# Minibinder mutations against a Microvirga acetyltransferase

Target, an acetyltransferase from Microvirga: MADDIRFANIEDAAAVAQLVREMDRHYRPGEDLRPEADYRRVVEETIANHEGTRFVLARDGEGRDVGLACVAILRPGRDLRGLLYLKDLYVVETARGLGIGTRIIGFLAGFANKNDIGRIDFTADGDNASAQRLYGALGGVVKEKVYYTLPTEVLGALAASWPDI

Starting binder: SPTEEADARLVAIADFLVEARRNKKPGGPVLSEAEMRDTHAMFNEIRDNVSPENRDFYGDLRNVLRFMVEADGVEIDFNQ

In silico complex, binder last:
């Protein structure tokens, strides 16, 4: 069970980077990941930037980093209250079954309640039935929206065509 | 198999909790105290047989029940 859940600071950058890279390996097995140094640099820049992207770190009673969330806080939002987007939620395999994911969500809910954030938004992949069930059981409301992505090659093509489009 | 049965029961618990949230009356509880105790017993019955792939789901879903129990002040021991 996690004994310590908090927003990461710069001293946590190595631990956060390690977990982000582990998460990428978990979700993209067999892919070549970028070097650890690149993860470290990007995490340090993200923490130092203070532009709304933050990491949550869960640590067990033995000081091991066992859980990670990556969040973005958007302002203003509906009724001029903030929106917290939960981008990633990851628990290391050896710490699964301890409810760490729901404890991280509880931490974020407490933070939102204290900081004028009106909702927490997140997605689950359509084929991740367990996540969808968990979020429904937590009281999550399914939003009826179509989610679009402009991929990298489209961004490049559109940029090259400016301003004639 | 006992694992397949436990995993199926875990999904059934999840579906029950999702439906309870959907049917919650304003100002009322999500589950009755009796339902909380029954659900807790169901978690205990399947604990040792849940597949490795569903351990995280089990732990998180059990904590959903724990949050409900604590919010309503019901006395159930989750440290078994």
């Amino acid at each position: 069970m996690a004994d310590d859940i908090r927003f990461a600071n710069i001293e946590d950058a190595a631990a956060v980077a390690q977990l982000v890279r582990e998460m990428d390996r978990h979700y993209r097995p067999g892919e070549d990941l970028r070097p650890e140094a690149d993860y470290r640099r990007v995490v340090e820049e993200t923490i130092a930037n203070h532009e709304g992207t933050r990491f949550v770190l869960a640590r067990d009673g033995e000081g091991r980093d066992v859980g990670l969330a990556c969040v973005a806080i958007l302002r203003p939002g509906r009724d001029l209250r903030g929106l917290l987007y939960l981008k990633d939620l990851y628990v290391v395999e050896t710490a699964r079954g301890l409810g760490i994911g729901t404890r991280i969500i509880g931490f974020l809910a407490g933070f939102a309640n204290k900081n004028d954030i009106g909702r927490i938004d997140f997605t689950a992949d359509g084929d991740n039935a367990s996540a969808q069930r968990l979020y429904g059981a937590l009281g999550g409301v399914v939003k009826e929206k179509v989610y679009y992505t402009l991929p990298t090659e489209v961004l490049g093509a559109l940029a090259a065509s400016w301003p004639d489009i | 198999s006992p694992t397949e049965e436990a995993d199926a029961r875990l999904v059934a618990i999840a579906d029950f909790l999702v439906e309870a949230r959907r049917n919650k009356k304003p100002g009322g509880p999500v589950l009755s105290e009796a339902e909380m105790r029954d659900t807790h017993a169901m978690f205990n019955e399947i604990r040792d047989n849940v597949s490795p792939e569903n351990r995280d789901f089990y732990g998180d879903l059990r904590n959903v029940l724990r949050f409900m129990v604590e919010a309503d002040g019901v006395e159930i021991d989750f440290n078994q």

All structures and binding outcomes here were predicted by computation, and none was measured experimentally.

1. The first mutant changed the starting binder, the initial baseline, from R to I at position 21 and F to Q at 57. R21 had hydrogen-bonded to the backbone of target A137 and L138, while F57 lay against target S130 and R133. Predicted binding was reduced, and no reliable bound arrangement emerged. Losing either the hydrogen-bond donor or the aromatic surface could explain this.

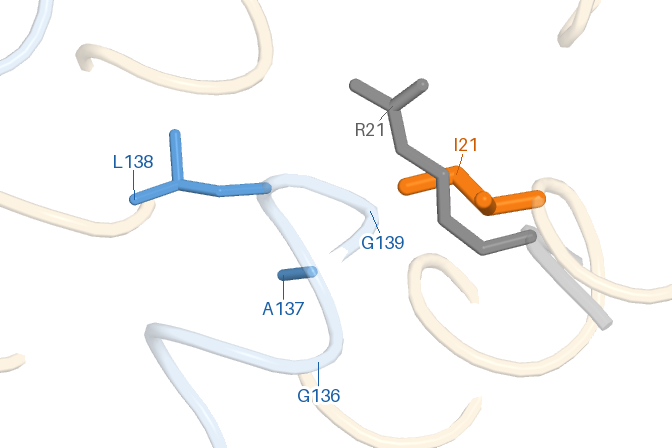
R to I at position 21 near target A137, L138 and G139, with the old side chain gray, the new one orange and target residues blue. Here and below, any dashes link polar atoms that lie close in one sampled model; the description keeps to bonds found in a majority of the models.

2. Binder helix 3 received D to A at position 56 and R to Y at 66. D56 had touched target R96, and R66 had sat near target R103. The pair improved predicted binding and became the baseline. A56 still met R96, while Y66 made no lasting target contact. Removing the repulsion between two arginines may have helped, although neither mutation was tested alone.

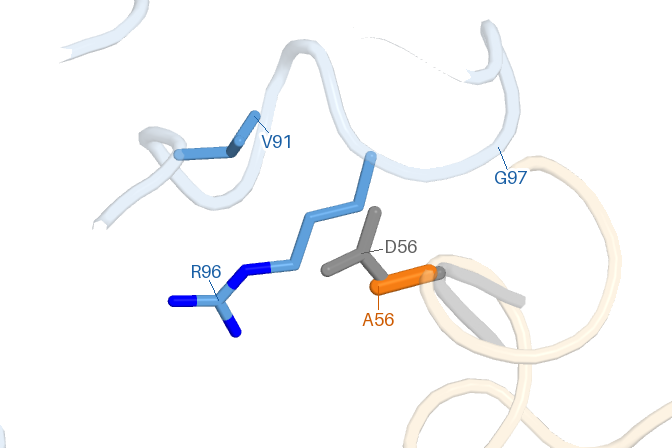
D to A at position 56, with target R96 and G97.

3. Next came L to V at position 17, which had rested on target A137, and R to H at 55, which had lain along target R96 and G97. Predicted binding was sharply reduced, leaving the binder's placement uncertain. Both replacements are shorter and may have fallen short of their partners.

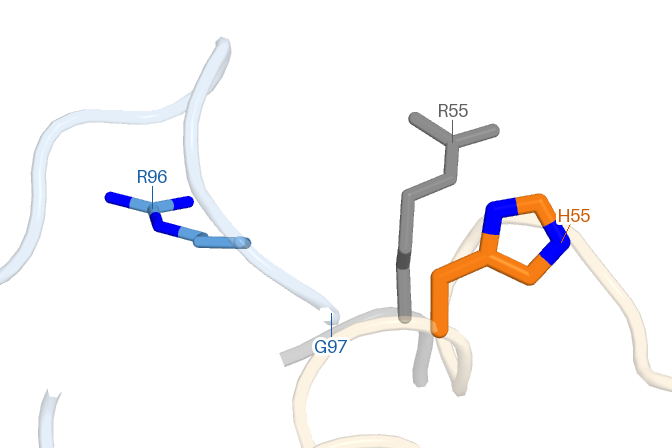
R to H at position 55, with target R96 and G97.

4. R to H at position 55, beside target R96 and G97, was paired with G to L at 59, which had grazed the target's G97–G99 loop. This greatly reduced predicted binding, with no dependable complex. Leucine may have crowded the loop, though H55, shared with mutant 3, was also a suspect.

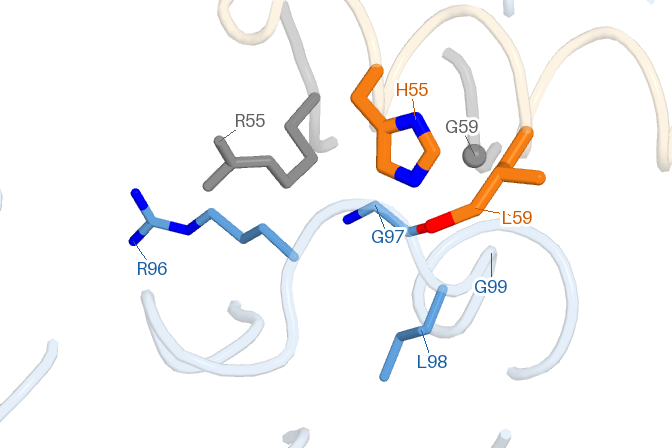
G to L at position 59 and R to H at 55, along target R96 to G99.

5. This mutant combined V to E at position 11, a contact for target R133, with E to D at 33, which had no consistent target contact. Predicted binding was much reduced, and the model could not place the binder with confidence. Position 11 seemed the likelier cause, since it lay at the interface.

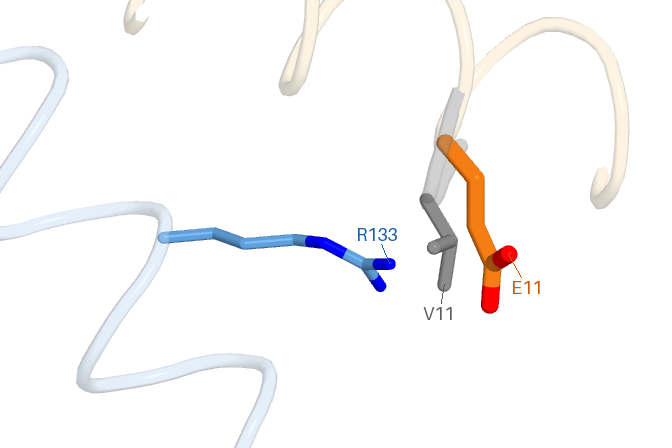
V to E at position 11, with target R133.

6. V to D at position 11 was made alone, again replacing the valine against target R133. A large reduction in predicted binding followed, without a trustworthy bound structure. An acid near arginine can look attractive, but binder D15 already formed a salt bridge with R133. Both acidic variants were consistent with a need for nonpolar contact at position 11.

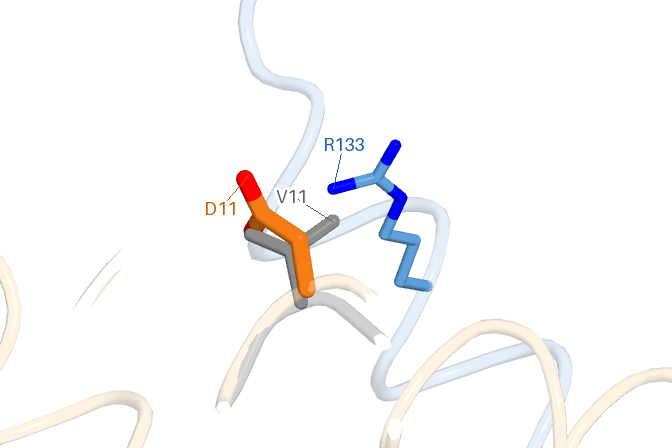
V to D at position 11, with target R133.

7. The mutations were A to T at position 14, against target R133, and F to A at 67, against target T102. Together they strongly reduced predicted binding, and no convincing complex formed. Threonine adds a branch that helices tolerate poorly, and alanine gives up a whole ring, so either could have been responsible.

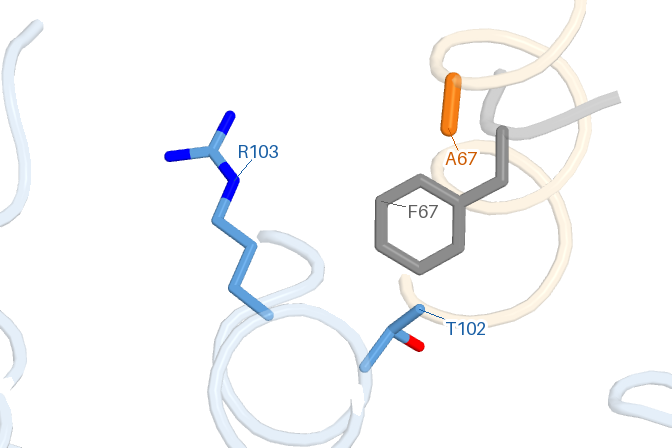
F to A at position 67, with target T102 and R103.

8. A to L at position 14 enlarged the small helix 1 residue touching target R133. Predicted binding was heavily reduced, and the binder had no well-defined position on the target. Together with the threonine variant, this suggested room for little more than a methyl group.

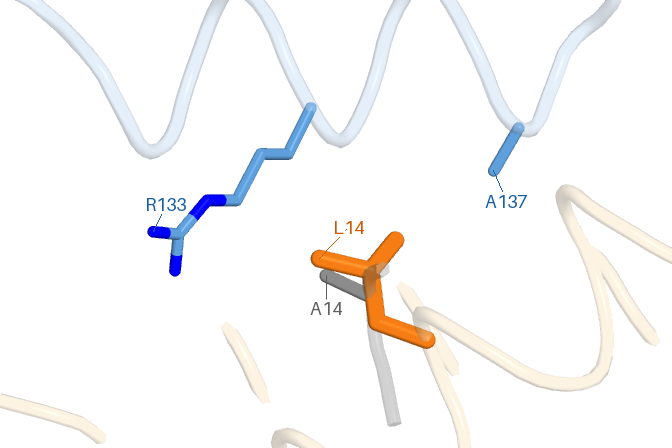
A to L at position 14, with target R133 and A137.

9. R to Q at position 21 accompanied D to N at 60. R21 had hydrogen-bonded to the backbone of target A137. D60 had touched target G99 and L134 and hydrogen-bonded to the backbone of G101 and T102, near the start of a target helix. Predicted binding was greatly improved, making this the baseline. Q21 kept the A137 bond, while N60 kept the backbone bonds and added further hydrogen bonds to T102. An amide can donate as well as accept, which may suit this site, but the gain belonged to the pair.

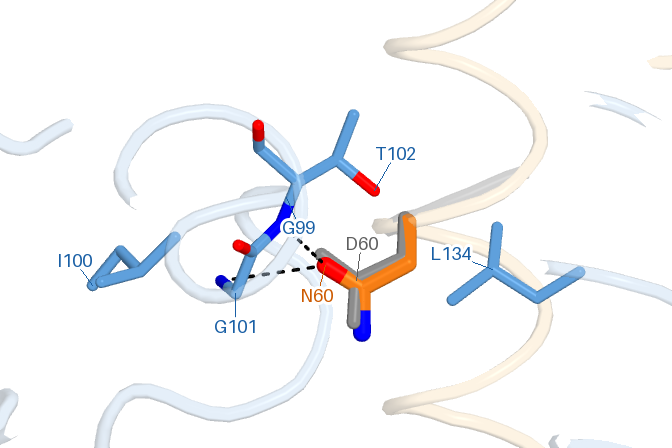
D to N at position 60, with target G99 to T102 and L134.

10. V to I at position 18 was combined with A to W at 56. V18 had sat against target R133, G136 and A137, and A56 against target R96. The result was reduced predicted binding. I18 kept the same partners, and W56 additionally reached target S130, A131 and L134. The broader contact did not explain the loss, though the extra bulk may have strained the fit.

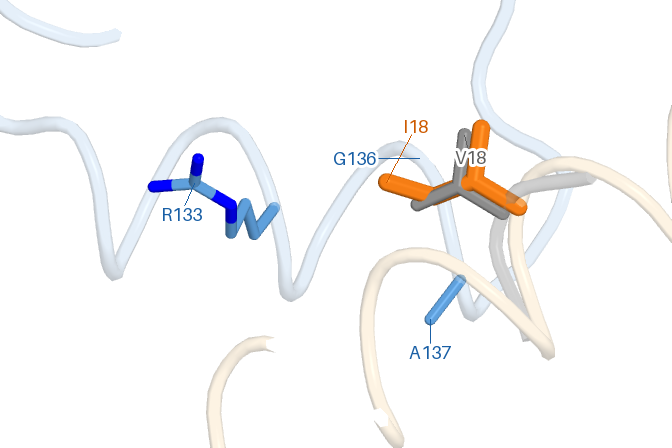
V to I at position 18, with target R133, G136 and A137.

11. This mutant carried A to D at position 56, next to target R96, and F to L at 67, whose ring had covered target T102 and G106. Predicted binding was reduced. D56 still touched R96, but L67 only brushed T102, and binder R55 lost its contact with R96. As with alanine at 67, a smaller side chain may have left the target helix poorly covered.

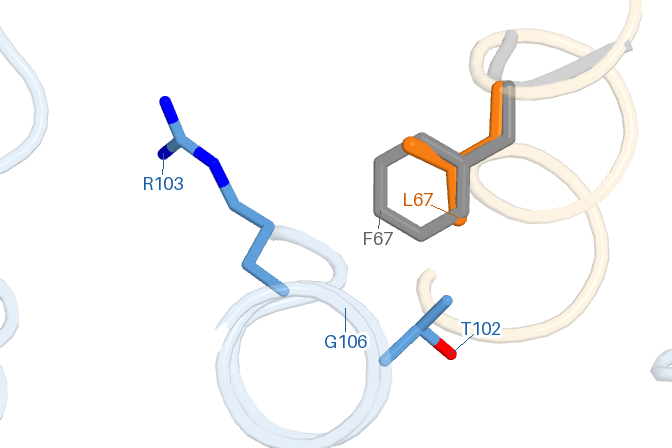
F to L at position 67, with target T102, R103 and G106.

12. L to M at position 17, on target A137, came with F to Y at 57, on target S130 and R133. These reduced predicted binding substantially. M17 scarcely reached A137, Y57 kept both partners, and binder N60 lost contact with target G99. Burying the new hydroxyl may have been costly, but the contacts did not settle the cause.

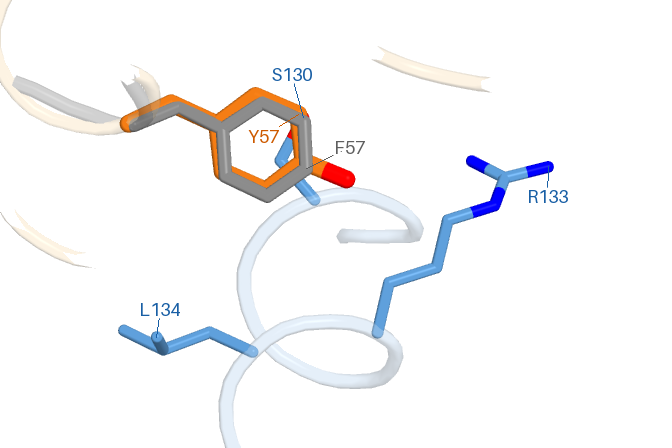
F to Y at position 57, with target S130, R133 and L134.

13. A single mutation, N to L at position 60, replaced the residue hydrogen-bonded to target G101 and T102. Predicted binding was severely reduced, and the model settled on no credible arrangement. Leucine is similar in size but its side chain cannot hydrogen-bond, so it probably left polar target groups without partners.

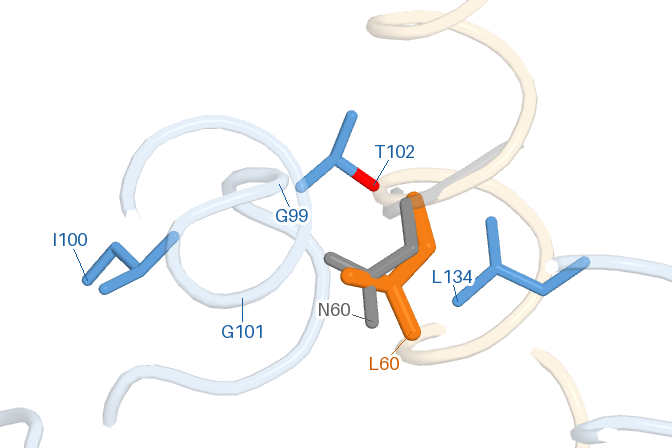
N to L at position 60, with target G99 to T102 and L134.

14. N to V at position 63 replaced a residue that had touched target T102 and hydrogen-bonded to R103. With this mutation alone, predicted binding was improved, and the mutant became the baseline. V63 gave up the hydrogen bond but nestled against target G99, T102 and R103. A compact nonpolar contact was apparently worth more here than the polar one.

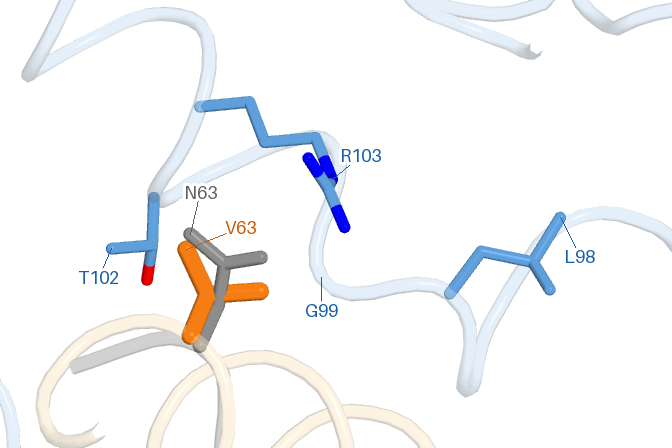
N to V at position 63, with target L98, G99, T102 and R103.

15. L to M at position 17, on target A137, was now paired with A to D at 56, on target R96. Predicted binding was essentially unchanged, and the baseline was kept. M17 again made only marginal contact, while D56 added a hydrogen bond to the backbone of target G97. Unless their effects cancelled, both were tolerated, pointing toward L67 and Y57 as the liabilities in mutants 11 and 12.

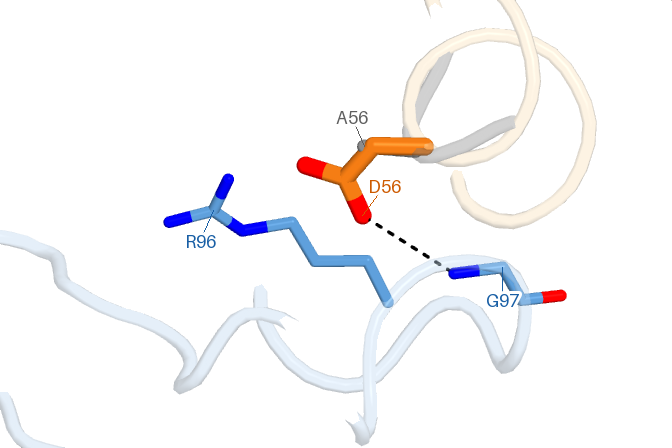
A to D at position 56, with target R96 and G97.

16. The mutations here were Q to M at position 21 and F to I at 57. Q21 had hydrogen-bonded to the backbone of target A137, and F57 had touched target S130 and R133. They reduced predicted binding. M21 touched target L138 and G139 but lost the bond, while I57 traded R133 for L134. As in mutant 1, the donor and the ring were removed together, so their contributions could not be separated.

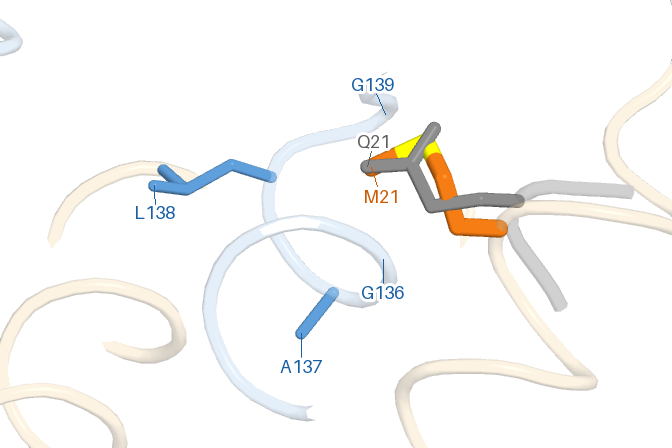
Q to M at position 21, with target G136 to G139.

17. N to T at position 60, the hydrogen-bonding partner of target G101 and T102, was combined with M to I at 68, which had only skimmed target A137. Predicted binding was far reduced, with no reliable docked structure. Threonine may have been too short to reproduce the bonds of asparagine or aspartate, although I68 could also have contributed.

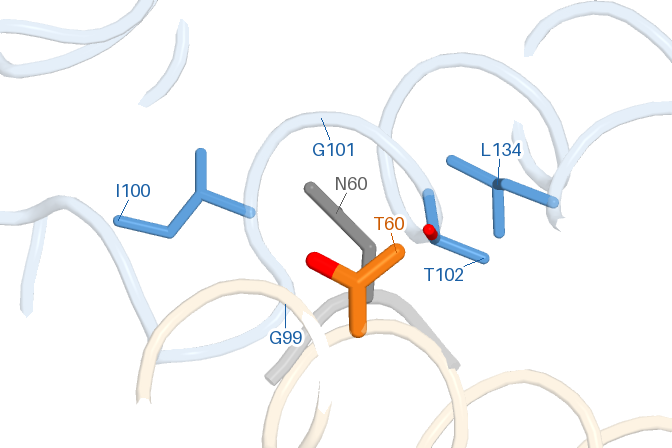
N to T at position 60, with target G99 to T102 and L134.

The best design was mutant 14, with greatly improved predicted binding over the start and a confidently modelled interface. It carried R to Q at position 21, D to A at 56, D to N at 60, N to V at 63 and R to Y at 66.

Final binder: SPTEEADARLVAIADFLVEAQRNKKPGGPVLSEAEMRDTHAMFNEIRDNVSPENRAFYGNLRVVLYFMVEADGVEIDFNQ

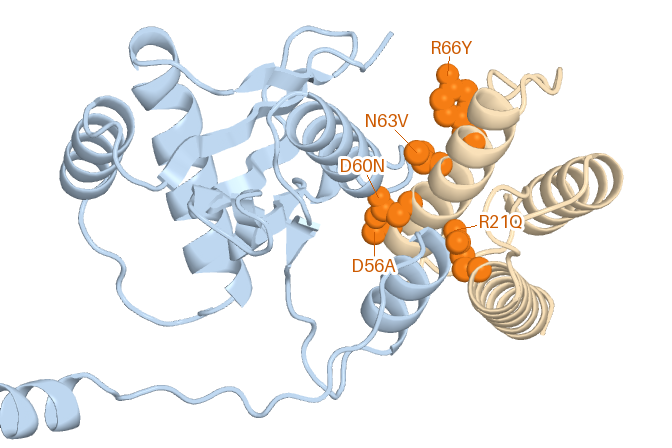
The final complex, with the target pale blue, the binder pale orange and side chains that differ from the start as orange spheres.

Overall, the predictions favored a binder gripping two target stretches, R96–G106 and S130–G139, through its helices 1 and 3. On helix 1, the favored arrangement surrounded target R133 with nonpolar V11, small A14, V18 and the D15 salt bridge. L17 rested on target A137, and a donor at 21, glutamine in the best design, bonded to its backbone.

On helix 3, the predictions favored asparagine at 60 for hydrogen bonds to target G101 and T102, with valine beside it at 63, while V64 met target A137 and L138. Phenylalanines at 57 and 67, R55 and G59 were best kept, although their replacements were only tested in pairs. Position 56 appeared to accept alanine or aspartate.

The clearest things to avoid, in these predictions, were an acid at 11, bulk at 14 and a nonpolar side chain at 60. More tentatively, they also disfavored a positive charge at 66, near target R103.